Q: How can a binder grip a site where a β-strand carrying both hydrophobic and positively charged side chains lies beside an acidic loop and helix? The target is a DUF1905 domain-containing protein, possibly a single domain of it, and the binder is a nanobody.

The target sequence: MAQKIIAKIRTKLQIGTGKGAWTYIVWDGVADAFGTRQPVKVRGKIDGQLFENSFLPVKDGTHLLGVNAKTRKAIKKEAGDEVSVEIYERI

The starting nanobody: QLQLVESGGGLVQAGGSLRLSCTASGFLKVAGWFRQGPGKEREFVASITVRSGTTYYADSVKGRFTISRDNAKNTLYLQMNSLKSEDTAVYYCATTEGYLSYPIEAEDVDYWGKGTRVTVSS

Folding the sequences together gives this model.
């Protein structure tokens, strides 16, 4: 049974500044896709690796989605590398 | 199920214009036009992100073709000006189930129209 896809995103992994900096992606389509500027928890795949996490809103109207170390190790990618993200559902 | 119906194709002399239409049975998020010329692979022509209005064009049609939509009619348009013989093709309306952060590619397409034939003669 084919998985329905809410969104497909191609973007580079980014890393914030400062101690404990996070690796994340940025997407400006969350409000369009989900009808809200609040946090949106989603399930999907990043480079084929399953994940669950929340898109967190920022002041410029975009959202950030964290990509943890376990996921980065599994896909063998780090900040600066491009990833393909498929979003399947809101949870 | 989403259905797409194209219209507006026909025979036109080089330098002429045509306007293609695509009426959808459901809401469009990202939509576009592809074409397949004789003996060629299907190729991207233009796309639009329906809500934001962001457009993308193949280099071969920039400045000559304009993609647009009418939300009230749930219809996608392709205005084709300054037509050339190499524009001869079957033109297909295409859309995706989901949102994209990039221009639609044939592999992303979830729904294709039946196609409308455009013939450009000299």
């Amino acid at each position: 049974m084919a998985q329905k896809i809410i969104a497909k995103i191609r973007t580079k992994l980014q890393i914030g500044t400062g101690k404990g900096a996070w690796t994340y992606i940025v997407w400006d389509g969350v409000a369009d896709a989900f009808g809200t500027r609040q946090p949106v928890k989603v399930r999907g795949k990043i480079d084929g690796q399953l994940f669950e996490n929340s898109f967190l809103p920022v002041k410029d109207g975009t959202h950030l989605l964290g990509v943890n170390a376990k996921t980065r190790k599994a896909i063998k990618k780090e900040a600066g590398d491009e990833v393909s993200v498929e979003i399947y559902e809101r949870i | 199920q989403l259905q797409l119906v194209e219209s507006g194709g026909g025979l036109v002399q080089a330098g002429g214009s045509l306007r293609l239409s695509c009426t959808a049975s459901g809401f469009l998020k990202v939509a576009g036009w592809f074409r397949q010329g004789p003996g060629k692979e299907r190729e991207f022509v233009a796309s639009i992100t329906v809500r934001s209005g962001t457009t993308y064009y193949a280099d071969s049609v920039k400045g000559r073709f304009t993609i647009s939509r009418d939300n009230a009619k749930n219809t996608l348009y392709l205005q084709m000006n300054s037509l050339k013989s190499e524009d001869t093709a079957v033109y297909y309306c295409a859309t995706t189930e989901g949102y994209l952060s990039y221009p639609i590619e044939a592999e992303d397409v979830d729904y294709w129209g039946k196609g409308t034939r455009v013939t450009v003669s000299s």

A: It has to replace the water around polar groups with suitable partners while covering nonpolar surface. All structures and outcomes here are computed, with no experimental confirmation. Numbering is sequential along each chain, not by an antibody scheme.

At the start, binder Y99 and S101 form backbone hydrogen bonds with the target strand at I6 and K8. Binder R51, E105 and D108 form salt bridges with target D32, R10 and K8, respectively. Each round mutates the baseline, the best design so far, and is compared with it.

Q: Binder G98 only grazes target I5 and I6. What does G98V do?

A: The modelled interface improves, and G98V enters the baseline. Valine rests against target A7 and K8. It probably helps by adding nonpolar contact and replacing a flexible glycine with a residue suited to an extended backbone.

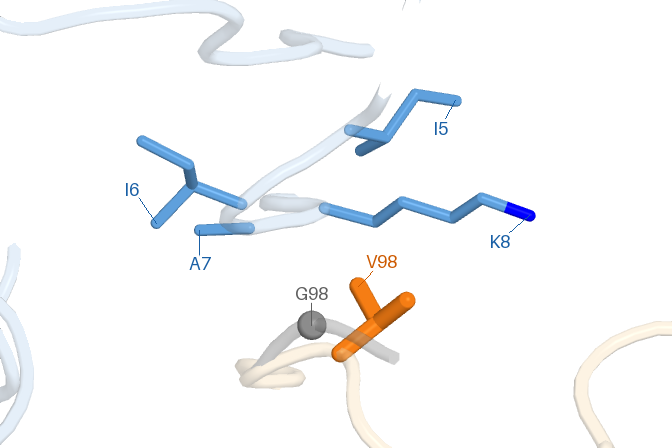
G98V beside target I5, I6, A7 and K8, with the old side chain gray, the new one orange and target residues blue. In every panel, a dashed line is a polar contact in that particular model; the text counts only contacts that most of the models share.

Q: Binder L100 lies against target K8. What about L100Q?

A: Predicted affinity falls sharply, so leucine stays. Glutamine hardly reaches K8. Binder T49 gains a hydrogen bond to target D32, and binder E105 and E107 gain salt bridges to K8, but these do not compensate. In this baseline, leucine may usefully cover the lysine's hydrocarbon stem.

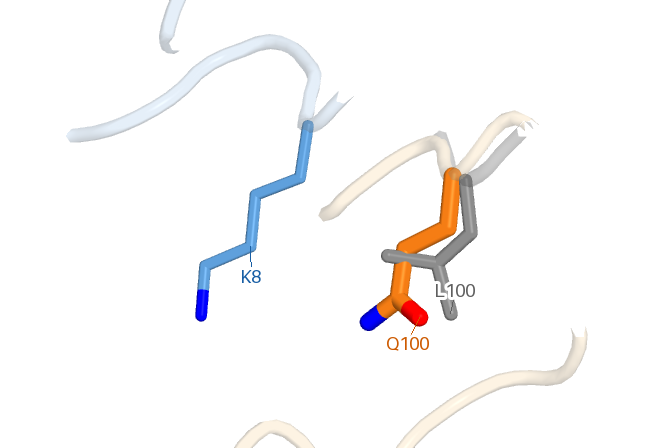
L100Q with target K8.

Q: In the baseline, binder R51 touches target D32 and hydrogen-bonds to its backbone. How does R51A fare?

A: It is predicted to be about neutral and is not kept. Alanine still touches D32 without the hydrogen bond, suggesting that arginine's long, charged side chain adds little.

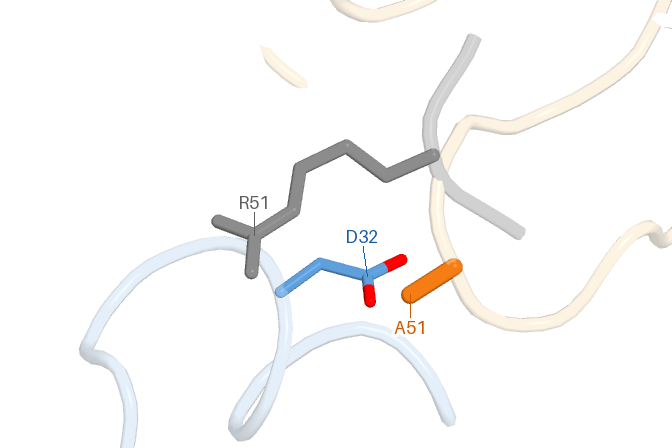
R51A with target D32.

Q: Binder Y102 rests on target K8 and R10. What happens when Y102F removes its hydroxyl?

A: The variant underperforms in silico, and tyrosine remains. Phenylalanine touches the same residues, but binder R51 loses its bond to the D32 backbone and binder V98 loses contact with K8. The hydroxyl may matter indirectly, though no bond of its own explains this.

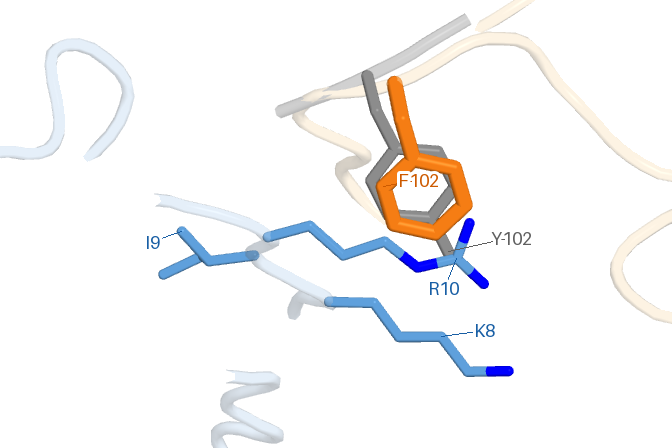
Y102F with target K8, I9 and R10.

Q: What about R51F+V98T? Binder R51 contacts target D32, and V98 contacts target A7 and K8.

A: Predicted affinity is lower, and neither mutation is kept. F51 spreads over target D28, G29 and D32. T98 keeps valine's contacts, touches target I5 and hydrogen-bonds to its backbone. These added contacts do not explain the loss, and neither mutation can be singled out.

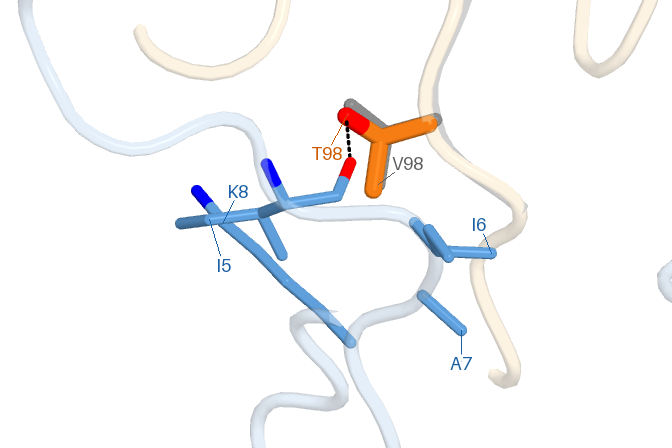
V98T with target I5, I6, A7 and K8.

Q: L100I swaps the binder leucine on target K8 for its isomer. What follows?

A: The modelled interface deteriorates badly, so the baseline stands. Isoleucine only brushes K8. Binder Y99 gains contact with target G29 and Y102 with target I9, but binder R51 and Y99 lose their bonds to the D32 backbone, and V98 leaves K8. Branching nearer the backbone may shift the loop in this setting.

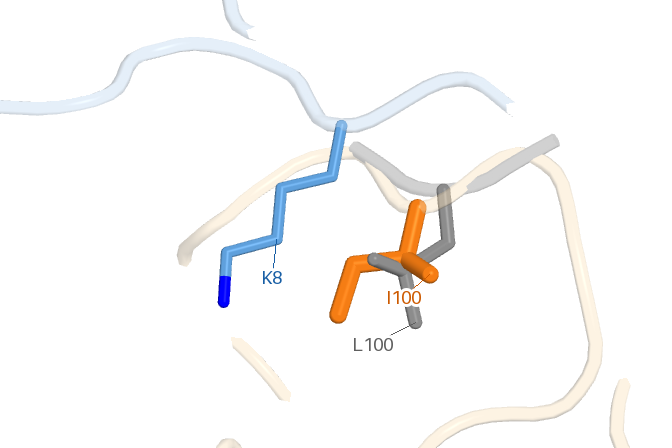
L100I with target K8.

Q: Binder V98 touches target A7 and K8, while S101 touches target I9 and bonds to the backbone at K8 and R10. And V98E+S101Q?

A: The pair is predicted to be strongly deleterious and is dropped. No reliable binding arrangement emerges, so new contacts cannot be described. A charge at 98 or a longer side chain at 101 might disturb the strand pairing.

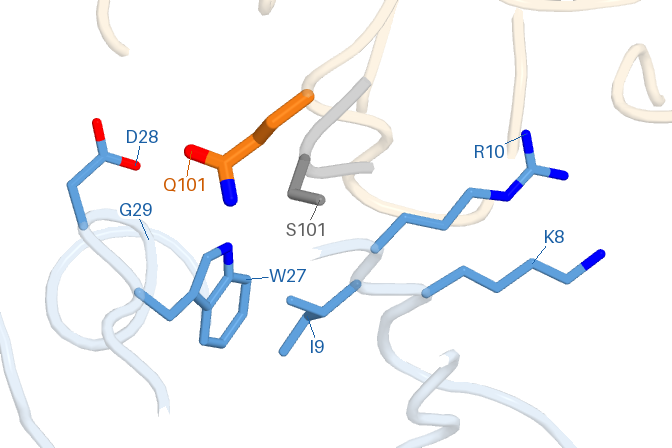
S101Q, with the variant laid onto the earlier design's pose, near target K8, I9, R10 and W27.

Q: What if L100W puts a large ring where binder leucine meets target K8?

A: Predicted affinity is far lower, and leucine stays. Despite its size, tryptophan scarcely contacts K8, although binder V98 gains target I5 and Y102 gains target I9. In this baseline, leucine's shape seems to count for more than hydrophobic bulk.

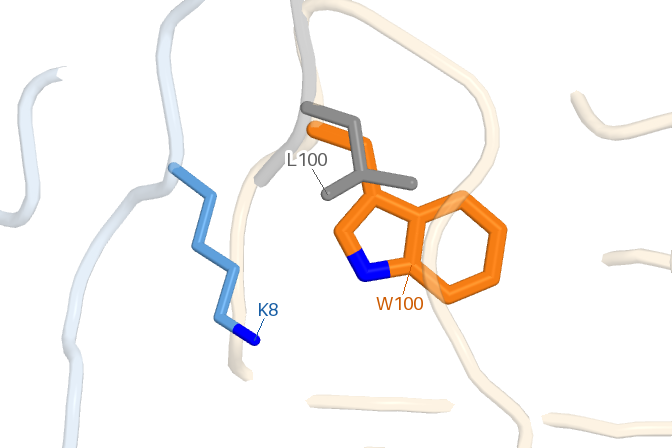
L100W with target K8.

Q: Binder S52 grazes target D32. Binder Y99 pairs with the strand, touches target A7, W27, D32 and A33, and bonds to the D32 backbone. What does S52H+Y99K do?

A: It underperforms by a wide margin in silico and is discarded. H52 finds no lasting contact. K99 keeps the strand pairing and forms a salt bridge with D32, but loses W27, and neither it nor binder R51 bonds to the D32 backbone. A charge pair may be a poor substitute for the ring, though H52 could also contribute.

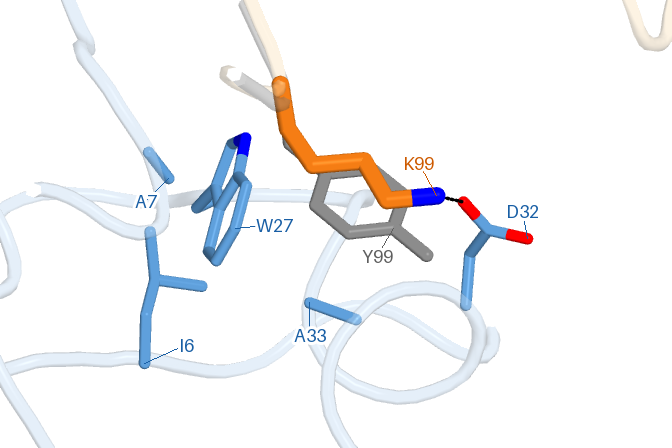
Y99K with target I6, A7, W27, D32 and A33.

Q: With binder R51 on target D32 and L100 on target K8, how does R51Y+L100I fare?

A: Predicted affinity rises, and both mutations join the baseline. Y51 covers target D28, G29 and D32, while I100 only skims K8. Binder S52 gains a hydrogen bond to D28, and Y99 gains one to D32 plus contact with target I6, though V98 loses K8. Since L100I alone is strongly unfavorable, tyrosine probably supplies the gain, either outweighing isoleucine's cost or changing how it fits.

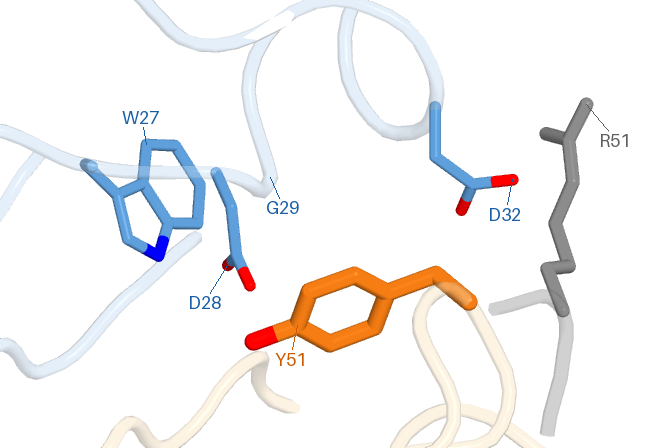
R51Y with target W27, D28, G29 and D32.

Q: Binder S52 now bonds to target D28, and S101 still lies along target K8, I9 and R10. What about S52N+S101T?

A: This outperforms the baseline in silico and replaces it. Both new residues keep the old contacts. Binder Y51 adds hydrogen bonds to target W27 and the G29 backbone, and V98 reaches target I5. The pair may settle its neighbors into place, but the round does not separate the two effects.

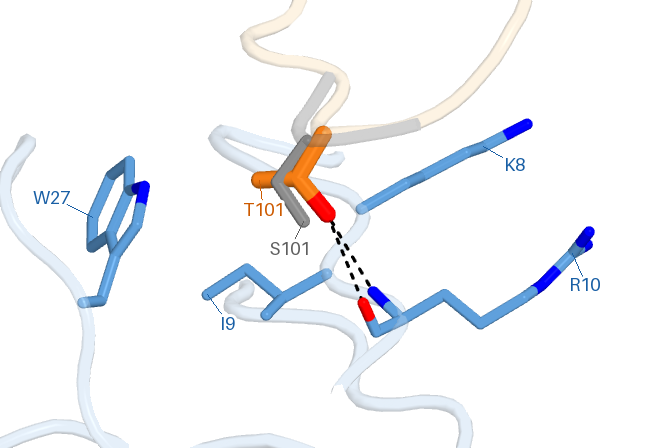
S101T with target K8, I9, R10 and W27.

Q: Binder Y51 covers target D28, G29 and D32 and hydrogen-bonds to W27, D28 and the G29 backbone. What does the reversal Y51R show?

A: Predicted affinity falls, so tyrosine is retained. Arginine forms a salt bridge with D28 and bonds to its backbone, but loses W27 and G29, and binder Y99 loses a bond to the target A33 backbone. Acidic as this patch is, it seems to prefer a ring's coverage to a positive charge.

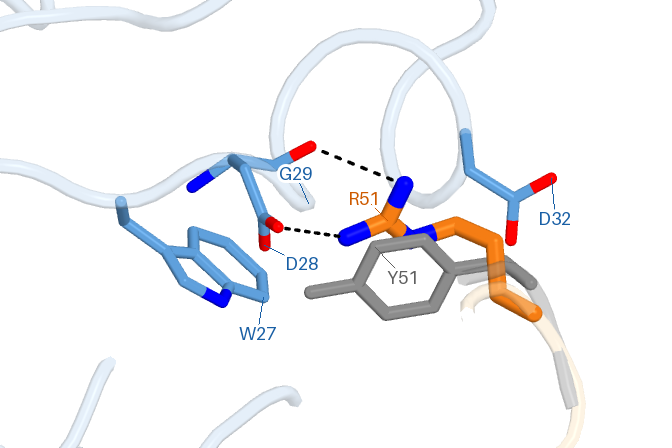
Y51R with target W27, D28, G29 and D32.

Q: And Y51W, replacing that same tyrosine over target D28, G29 and D32?

A: Predicted affinity is essentially unchanged, and Y51 stays. Tryptophan covers the same residues and bonds to D28, which binder N52 now also leans against. The bonds to W27 and G29 disappear, suggesting that a broad ring matters more than those particular bonds.

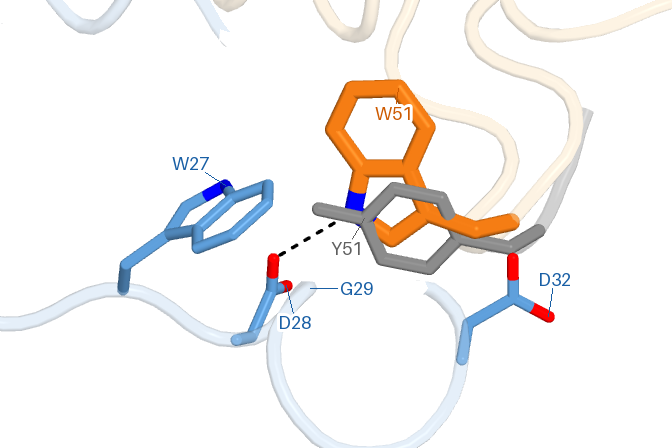
Y51W with target W27, D28, G29 and D32.

Q: Binder T101 pairs with target K8, touches I9 and bonds to the R10 backbone. What does T101V change?

A: The modelled interface holds about level, so threonine remains. Valine makes backbone-to-backbone bonds with K8 and R10 and touches target I9 and W27, while binder I100 gains contact with K8. The hydroxyl appears replaceable when backbone pairing and nonpolar contact take over.

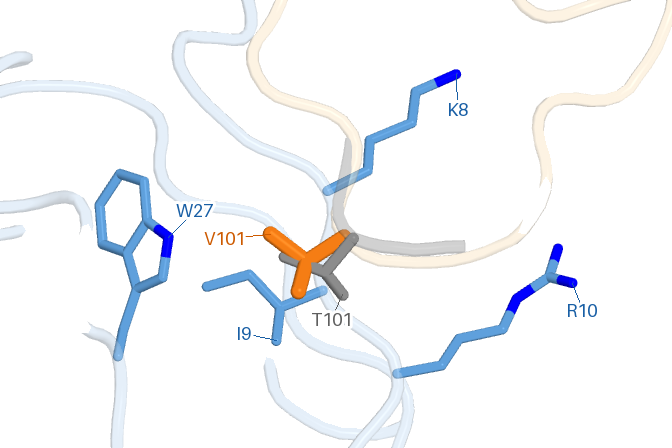
T101V with target K8, I9, R10 and W27.

Q: Binder V98 sits against target I5 and A7, and Y102 against target K8 and R10. How about V98F+Y102E?

A: Predicted affinity falls steeply, and both are rejected. F98 touches target I5, I6 and K8 but not A7. E102 forms a salt bridge with R10 but leaves K8. Binder I100 gains K8, while Y99 loses its packing against I6 and its bond to the A33 backbone. Bulk at 98, loss of the ring at 102, or both could be responsible.

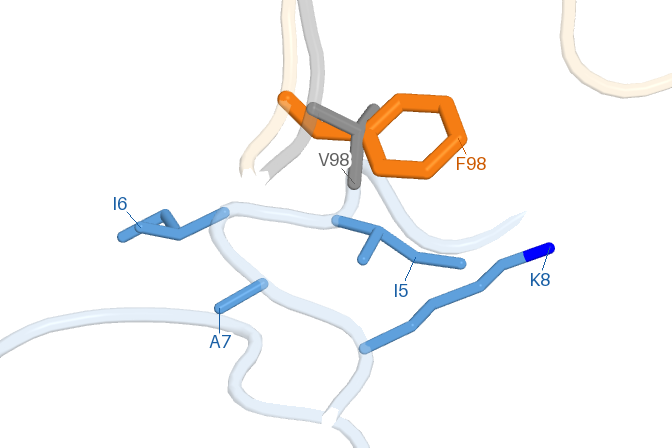
V98F with target I5, I6, A7 and K8.

Q: What of N52F+Y102W, where binder N52 bonds to target D28 and Y102 rests on target K8 and R10?

A: The modelled interface deteriorates severely, leaving the baseline unchanged. The binder's placement is too uncertain to assign contacts. Phenylalanine cannot supply asparagine's side-chain hydrogen bond, and tryptophan may crowd the strand, but both explanations are conjecture.

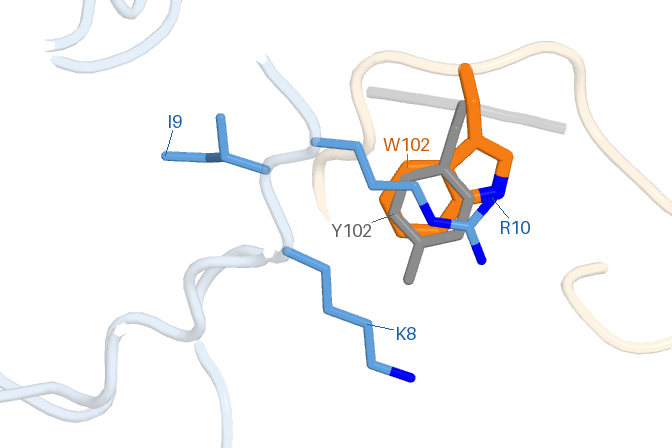
Y102W with target K8, I9 and R10.

Q: Y51G removes the binder side chain spanning target D28, G29 and D32. What is the result?

A: It is predicted to be highly deleterious and is not adopted. Glycine makes only a hydrogen bond from its backbone to D32, and binder Y99 loses its bond to the target A33 backbone. Lost coverage and added flexibility are likely causes. The neutral R51A differs in having no ring to lose.

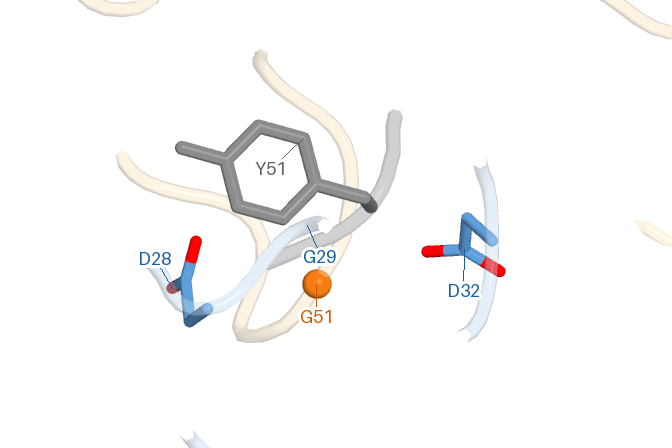
Y51G, with the old binder laid onto the new pose, near target D28, G29 and D32.

Q: Binder Y99 pairs with target I6 and K8 and reaches A7, W27, D32 and A33, whereas I100 hardly meets K8. What does Y99E+I100K do?

A: Predicted affinity is much lower, and the baseline stands. No dependable bound structure results. Glutamate removes the ring and might repel target D32, while lysine might repel target K8, but their effects cannot be separated.

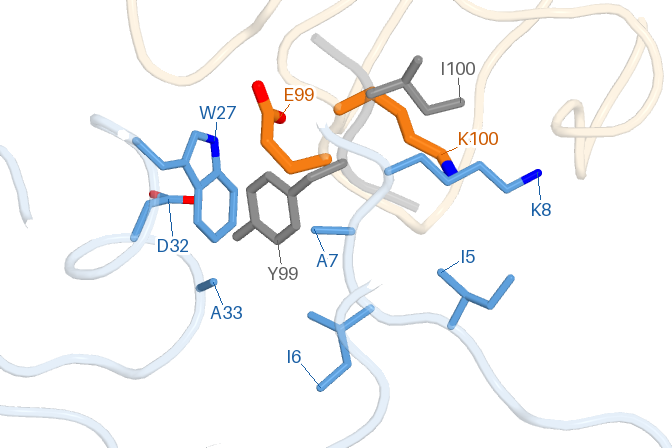
Y99E+I100K, with the variant laid onto the earlier design's pose, near target I5 to K8, W27, D32 and A33.

Q: Which design comes out best overall?

A: The one carrying R51Y+S52N+G98V+L100I+S101T. It far outperforms the starting nanobody in silico, and its interface is predicted with confidence.

Its sequence: QLQLVESGGGLVQAGGSLRLSCTASGFLKVAGWFRQGPGKEREFVASITVYNGTTYYADSVKGRFTISRDNAKNTLYLQMNSLKSEDTAVYYCATTEVYITYPIEAEDVDYWGKGTRVTVSS

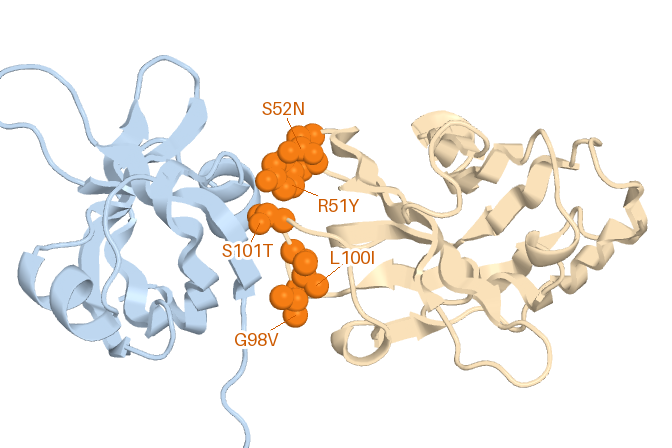
The whole final complex, with the target pale blue, the binder pale orange and side chains that differ from the start as orange spheres.

Q: What does this target want from a binder?

A: The predictions favor backbone pairing with the target strand through binder positions 99 and 101, surrounded by well-fitting side chains. They favor valine over glycine at 98, with threonine or valine at 101. Tyrosine at 99 spans strand and helix, though its replacements appear only in paired mutations. Tyrosine at 102 covers target K8 and R10, and binder D108 adds a salt bridge to K8.

Over target D28, G29 and D32, they favor tyrosine or tryptophan at binder 51, rings that can also hydrogen-bond, beside a small polar residue at 52. Position 100 depends on context: leucine is preferred alongside R51, while isoleucine is accommodated alongside Y51.

They argue against glycine at 51, phenylalanine at 102, and trading interface rings for charges, since variants that gain a salt bridge that way all have lower predicted affinity.